Researcher: The target is Gar1, an H/ACA RNA-protein complex protein from Sulfolobaceae: MTRSRLIELGTYEKKTLKNKYLIKANKNDYVHLNPIGKIIIDEQGKRVAKVIDVIGNINEPYILAYPLTEDEPKTKLYLEITNRESKKRRNRR

The starting binder is a nanobody, numbered sequentially along its chain: QVQLQESGGGLVQAGGSLRLSCAASGSVSNILNMTWYRQAPGKQREWVATMFSSGRTNYASSVEGRFTLSRDNAKNTVYLQMNSLKPEDTAVYYCNLIRNLELYWGQGTQVTVSS

The two are predicted to dock like this:
């Protein structure tokens, strides 16, 4: 059995011209969590995007993300912080 | 801490039915949702259906009309009734839940649908 921690991110704002998701993030400091490459999930636990970059200013950050679904997210979004055990086991892929 | 256990998988002929269970134990207050995923060999894990704490349900289009969620709050268990099963439904079925900003996964249960 595995467990991961969720950090509330914010909500989907729009799709960019290069077909990426732009998410308006809460004021939480995501930099210390190293968010790039991590999975974004919705309130249903569905994997909806993967973080490409954190942009904007420190007071109004945005998340640029690669879509993993065809439908735009409609719920509050969360950053998934995976447990070491799950990641370490599958590291050699 | 929360522990999840899936059960109810097995071998069934196409057109048949199975009922999966996802039982939660431990500290089970404030569960936001309980969700079923499945993963077939060589494929990415696929969302199947979600039961929210309100009792609202949501289904992937590939299973809507065939699969039905229900729950027993006294046992902290969500059921996935799978009817009209197809070979394409063959997969390991996982449940997860979200509680207090943590996502928990079970070990999975195998469902095999033969022609």
């Amino acid at each position: 059995m595995t467990r991961s921690r969720l950090i509330e991110l914010g909500t989907y704002e729009k799709k960019t011209l290069k077909n990426k998701y732009l998410i308006k993030a809460n004021k939480n400091d995501y930099v210390h969590l190293n968010p790039i490459g991590k999975i974004i999930i919705d309130e249903q636990g569905k994997r909806v995007a993967k973080v490409i970059d954190v942009i904007g200013n420190i007071n109004e950050p945005y998340i640029l993300a690669y879509p993993l679904t065809e439908d735009e997210p409609k719920t509050k979004l969360y950053l998934e912080i995976t447990n070491r055990e799950s990641k370490k086991r599958r590291n050699r892929r | 801490q929360v522990q999840l256990q899936e059960s109810g998988g097995g071998l069934v002929q196409a057109g048949g039915s199975l009922r999966l269970s996802c039982a939660a134990s431990g500290s089970v207050s404030n569960i936001l949702n309980m969700t079923w995923y499945r993963q077939a060999p060589g494929k990415q894990r696929e969302w199947v259906a979600t039961m929210f704490s309100s009792g609202r349900t949501n289904y992937a289009s590939s299973v809507e009309g065939r699969f039905t969620l229900s729950r027993d709050n006294a046992k902290n268990t969500v059921y996935l009734q799978m009817n009209s099963l197809k070979p394409e439904d063959t997969a390991v079925y996982y449940c997860n839940l979200i509680r207090n900003l943590e996502l928990y996964w079970g070990q999975g249960t195998q469902v095999t649908v033969s022609s």

Where do they meet?

Modeller: Every structure here is computed, so each effect on binding is a prediction, not a measurement. The binder's CDR3 and following framework pair backbone to backbone with Gar1's strand from Thr2 to Leu6, near target Ile41 and Tyr78. CDR1, CDR2 and other framework residues meet the target loop from Asp42 to Lys46.

Researcher: Would Leu103 to Ile with Tyr104 to Asn, both in CDR3, strengthen the binder's grip?

Modeller: No, the predicted grip weakens. Leu103 hydrogen-bonds through its backbone to target Ser4 and rests against Leu6, while Tyr104 lies against target Arg3. The variant has no reliable placement, and this step cannot separate the two substitutions.

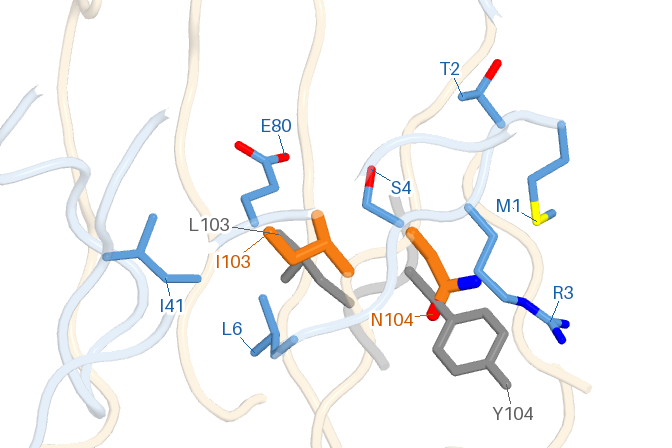
Leu103 to Ile and Tyr104 to Asn near target Arg3, Ser4 and Leu6, with old side chains gray, new ones orange and target residues blue. The close-ups each come from a single predicted structure, whose polar contacts are dashed; only those that persist from model to model count as bonds in the text.

Researcher: Rank Leu101 to Trp, in CDR3, against the running best.

Modeller: The running best is predicted to bind far more strongly. Leu101 pairs its backbone with target Leu6 and nestles against Leu6 and Tyr78. Tryptophan leaves the pose uncertain, perhaps because its broad rings fit that surface poorly.

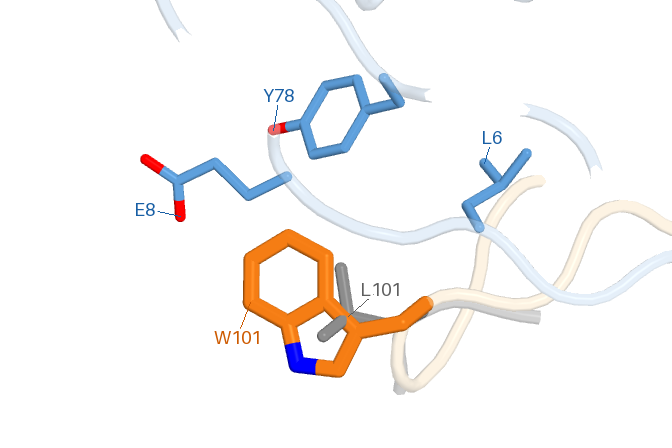
Leu101 to Trp beside target Leu6, Glu8 and Tyr78.

Researcher: Does Leu101 to Asp sacrifice binding strength?

Modeller: Yes, predicted strength drops. No dependable pose emerges, but a short, charged side chain is presumably a poor substitute for leucine against the target's hydrophobic Leu6 and Tyr78.

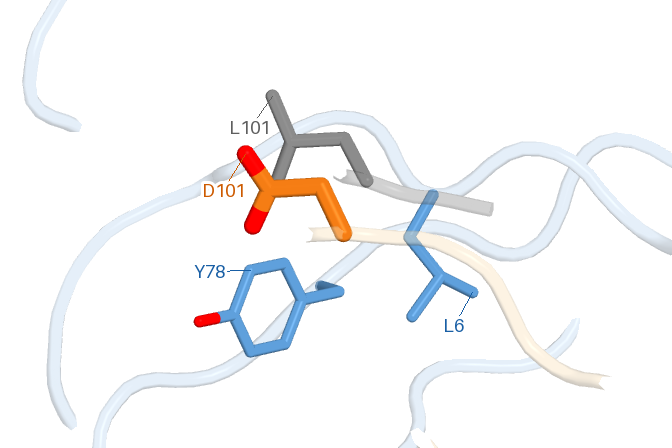
Leu101 to Asp beside target Leu6 and Tyr78.

Researcher: Would Leu103 to Ile alone strengthen the grip?

Modeller: No, modelled binding weakens and the placement is unclear, so this substitution hurts even with Tyr104 intact. Isoleucine branches closer to the backbone than leucine, which may spoil the fit against target Leu6.

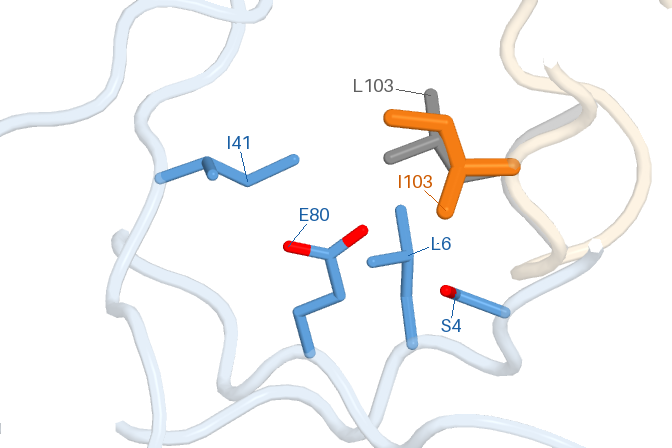
Leu103 to Ile near target Ser4, Leu6 and Ile41.

Researcher: Which binds more strongly, Leu103 to Phe or the running best?

Modeller: The running best, by a wide predicted margin. Phenylalanine is hydrophobic too, yet the complex is poorly defined. A rigid ring may not fit where leucine meets target Leu6.

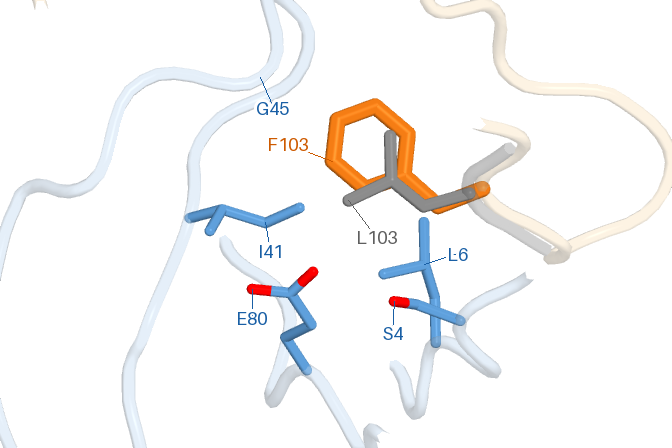
Leu103 to Phe near target Leu6, Ile41 and Gly45.

Researcher: Does Asn33 to Ile in CDR1, with Ile98 to Gly in CDR3, sacrifice strength?

Modeller: Yes, the predicted loss is large. Asn33 hydrogen-bonds to the backbone of target Glu43, and Ile98 touches target Leu6. Isoleucine's side chain cannot make that bond, and glycine has no side chain to pack. Without a trustworthy pose, either could be responsible.

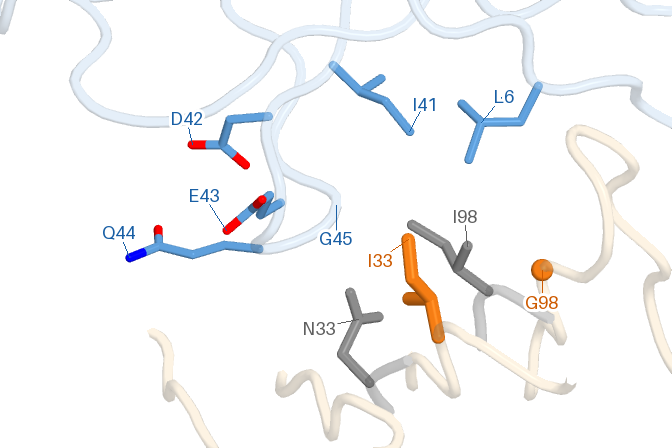
Asn33 to Ile and Ile98 to Gly near target Leu6 and Glu43.

Researcher: Would Leu101 to Gln tighten the grip?

Modeller: No, the expected grip is far weaker, with no clear docking. Glutamine is near leucine in size, but its polar amide probably suits target Leu6 and Tyr78 badly.

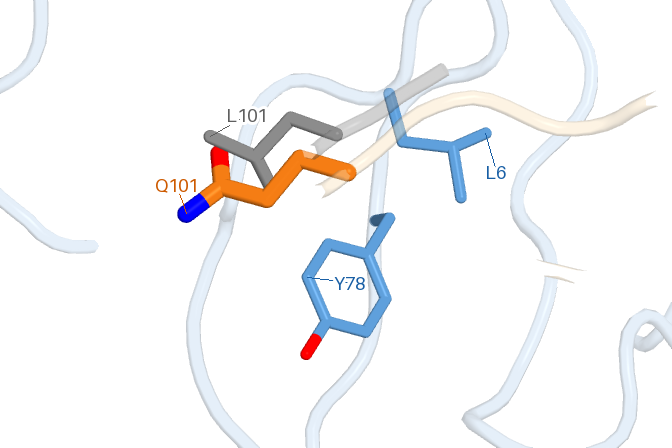
Leu101 to Gln beside target Leu6 and Tyr78.

Researcher: Rank Leu101 to Arg plus Glu102 to Asp, CDR3 neighbors, against the running best.

Modeller: The running best appears much stronger in the prediction. Glu102 lies against target Arg3 and forms a salt bridge with it. Aspartate keeps the charge with less reach, while arginine brings charge to leucine's hydrophobic patch. The pose is unresolved, and both may contribute.

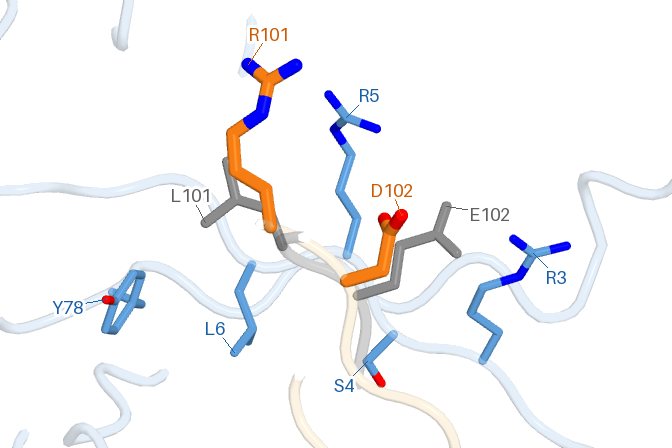
Leu101 to Arg and Glu102 to Asp near target Arg3, Leu6 and Tyr78.

Researcher: Does Leu101 to Ile cost binding strength?

Modeller: Yes, computed strength falls and the placement is doubtful. Even leucine's isomer does not replace it, suggesting that target Leu6 and Tyr78 select for shape as well as hydrophobicity.

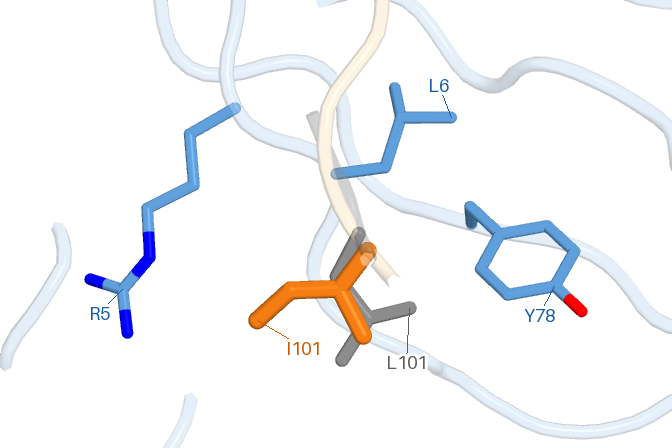
Leu101 to Ile beside target Arg5, Leu6 and Tyr78.

Researcher: Would Phe52 to Asn in CDR2, with Leu103 to Tyr, strengthen the grip?

Modeller: No, predicted binding is much weaker, without a settled pose. The pair removes the ring lying against target Gln44 and puts one at binder position 103, where phenylalanine already fares badly. That may be enough, so Phe52's own importance stays open.

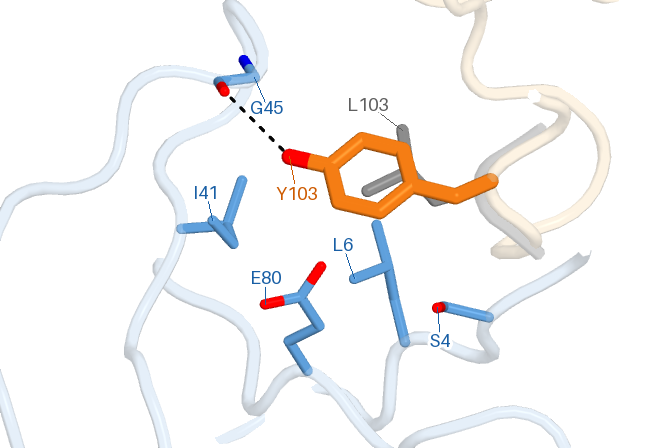
Leu103 to Tyr near target Leu6, Ile41 and Gly45.

Researcher: How do Asn96 to Ser and Tyr104 to Phe, together in CDR3, rank against the running best?

Modeller: The running best is predicted to be stronger. Asn96 only grazes target Gly45, and phenylalanine retains the ring that meets target Arg3. These contacts do not explain the loss, and the variant's position is uncertain.

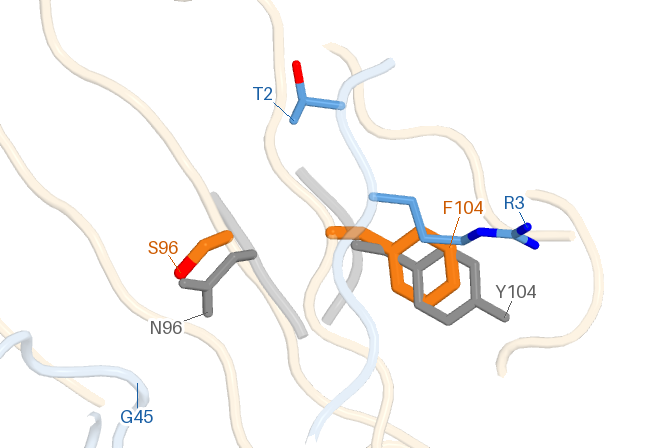
Asn96 to Ser and Tyr104 to Phe near target Thr2, Arg3 and Gly45.

Researcher: Does Asn58 to Tyr in CDR2, with Asn96 to Ala, sacrifice strength?

Modeller: Yes, a great deal of predicted strength. Asn58 hydrogen-bonds to target Gln44, and tyrosine is much bulkier there. Alanine removes the binder's amide near target Gly45. No convincing pose shows which matters.

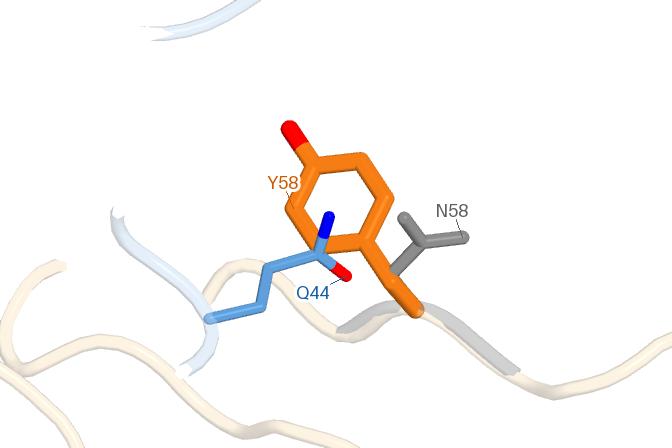
Asn58 to Tyr near target Gln44, with the variant laid onto the earlier design's pose.

Researcher: Would Asn58 to Pro strengthen the grip?

Modeller: Yes, it strengthens predicted binding and becomes the running best. The hydrogen bond to target Gln44 disappears, and proline makes no lasting contact with Gar1, so its own contacts do not explain the gain. Proline restricts the backbone and might steady this part of CDR2.

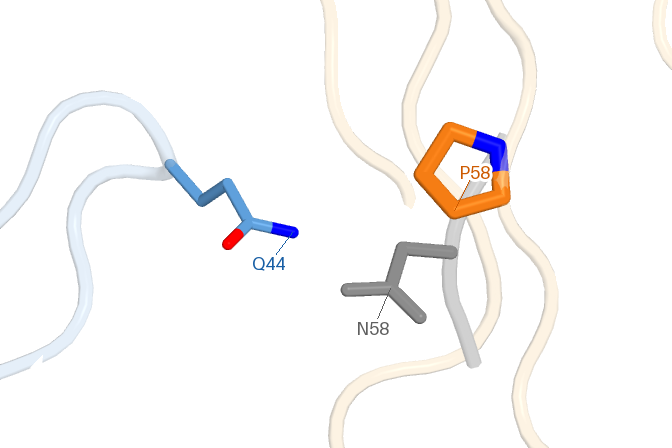
Asn58 to Pro near target Gln44.

Researcher: Rank Leu101 to Tyr with Leu103 to His against this running best.

Modeller: The running best is expected to bind far more strongly. Its leucines still pair with the target strand, Leu101 touching Tyr78 and Leu103 touching Leu6. Polar rings plausibly disturb this packing, though the variant cannot be placed reliably.

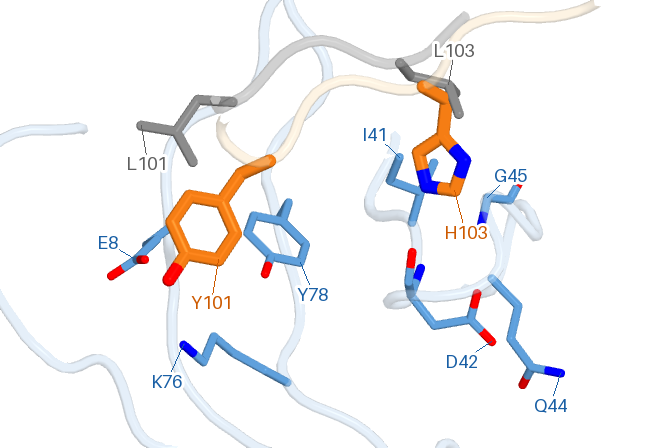
Leu101 to Tyr and Leu103 to His near target Ile41, Gly45 and Tyr78, with the variant laid onto the earlier design's pose.

Researcher: Does Asn96 to His with Ile98 to Leu sacrifice strength?

Modeller: Yes, modelled strength falls sharply. In the running best, Asn96 now hydrogen-bonds to the backbone of target Gln44, and Ile98 contacts target Leu6 and Glu43. Either change of shape could upset the fit, but the pose is too uncertain to tell.

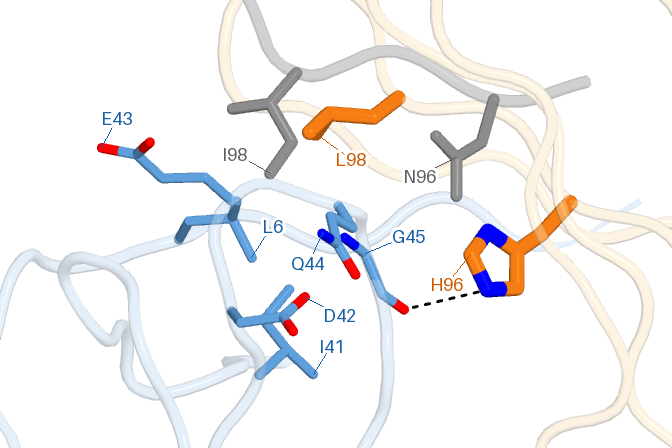
Asn96 to His and Ile98 to Leu near target Leu6, Glu43 and Gln44.

Researcher: With Pro58 in place, would Leu103 to Phe strengthen the grip?

Modeller: No, predicted binding is again far weaker and the docking unclear. The same result in both backgrounds supports a need for leucine's shape beside target Leu6.

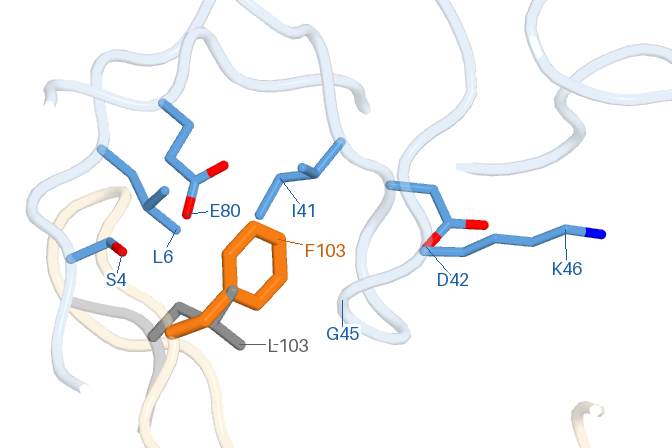
Leu103 to Phe near target Ser4, Leu6 and Ile41, with the variant laid onto the earlier design's pose.

Researcher: Rank Tyr104 to Lys against the running best.

Modeller: The running best leads by far in predicted binding. Tyrosine lies against target Arg3, where lysine would bring like charges together. Repulsion is plausible, though there is no firm pose to confirm it.

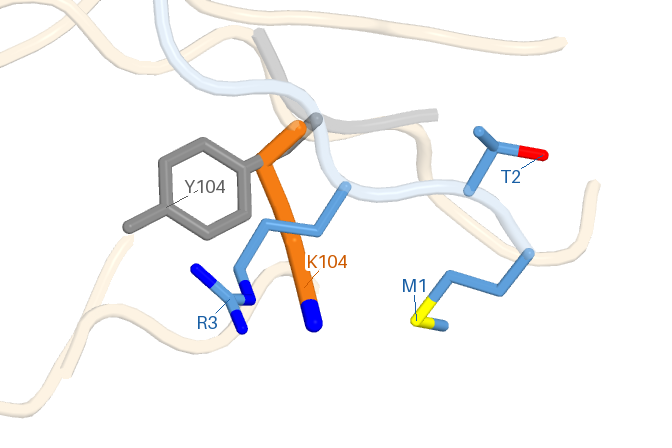
Tyr104 to Lys beside target Met1, Thr2 and Arg3.

Researcher: Does Asn33 to Ser with Tyr104 to Val sacrifice strength?

Modeller: No, predicted strength improves greatly, and both enter the running best. Asn33 by now only brushes target Glu43, whereas serine hydrogen-bonds to its backbone. Valine keeps tyrosine's contact with target Arg3 and adds Met1, and the backbone of binder Val2 gains a hydrogen bond to Arg3. A short hydroxyl may suit the loop, and compact, strand-favoring valine may let the chains settle together. Neither substitution can be credited separately.

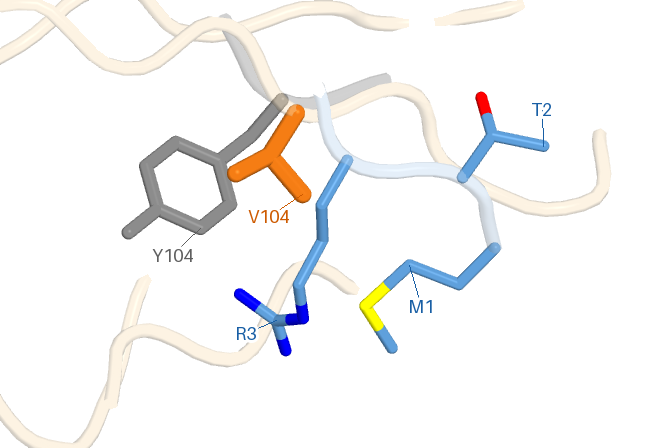
Tyr104 to Val beside target Met1, Thr2 and Arg3.

Researcher: Would Ile98 to Met strengthen the grip?

Modeller: No, the predicted grip weakens, so isoleucine stays. Ile98 here rests against target Glu43, while methionine spreads across Ile41, Asp42, Glu43, Gln44 and Tyr78. Broader contact does not explain a loss, though pinning down a flexible side chain may cost more than it returns.

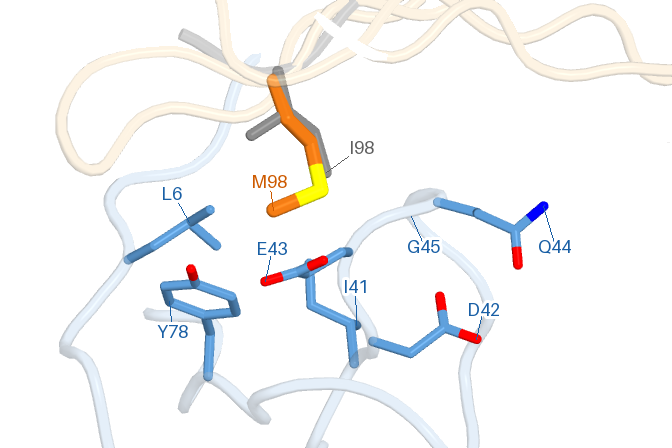
Ile98 to Met among target Ile41, Asp42, Glu43, Gln44 and Tyr78.

Researcher: Which design is best overall?

Modeller: The one carrying Asn58 to Pro, Asn33 to Ser and Tyr104 to Val. It is predicted to bind far better than the start, with a confidently modelled interface.

Its sequence is: QVQLQESGGGLVQAGGSLRLSCAASGSVSNILSMTWYRQAPGKQREWVATMFSSGRTPYASSVEGRFTLSRDNAKNTVYLQMNSLKPEDTAVYYCNLIRNLELVWGQGTQVTVSS

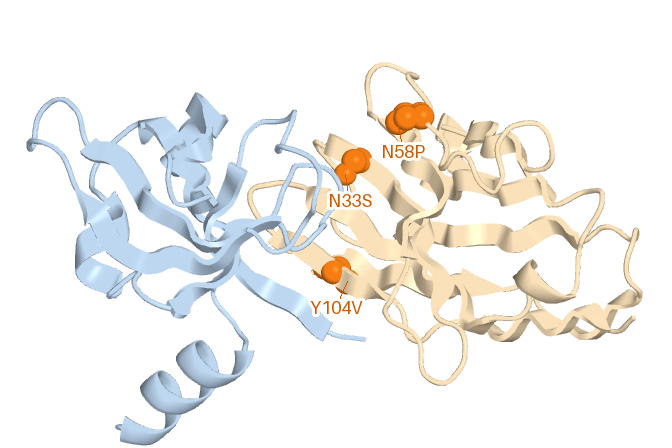
The whole final complex, with the target pale blue, the binder pale orange and side chains that differ from the start as orange spheres.

Researcher: What does this target want from a binder?

Modeller: The predictions favor a partner for its N-terminal strand, with the backbones of binder Leu101, Leu103 and Trp105 bonded to target Leu6, Ser4 and Thr2. Leucine is preferred at 101, against target Leu6 and Tyr78, and at 103, against Leu6, Ile41 and Gly45. Alongside, the best design offers acidic Glu102 to target Arg3 and small, hydrophobic Val104 to Met1 and Arg3.

At the target loop, it uses polar side chains to reach backbone atoms: Ser33 to Glu43, Asn96 to Gln44, and Tyr37 to Gln44 and Lys46. Binder Thr50 bonds to Gln44, while Leu32, Phe52 and Ile98 cover Glu43. Proline is favored at 58 despite lacking a steady contact.

The predictions argue against rings or isoleucine at binder positions 101 and 103, polar or charged side chains at 101, lysine at 104 and methionine at 98, even though that methionine touches more of the target.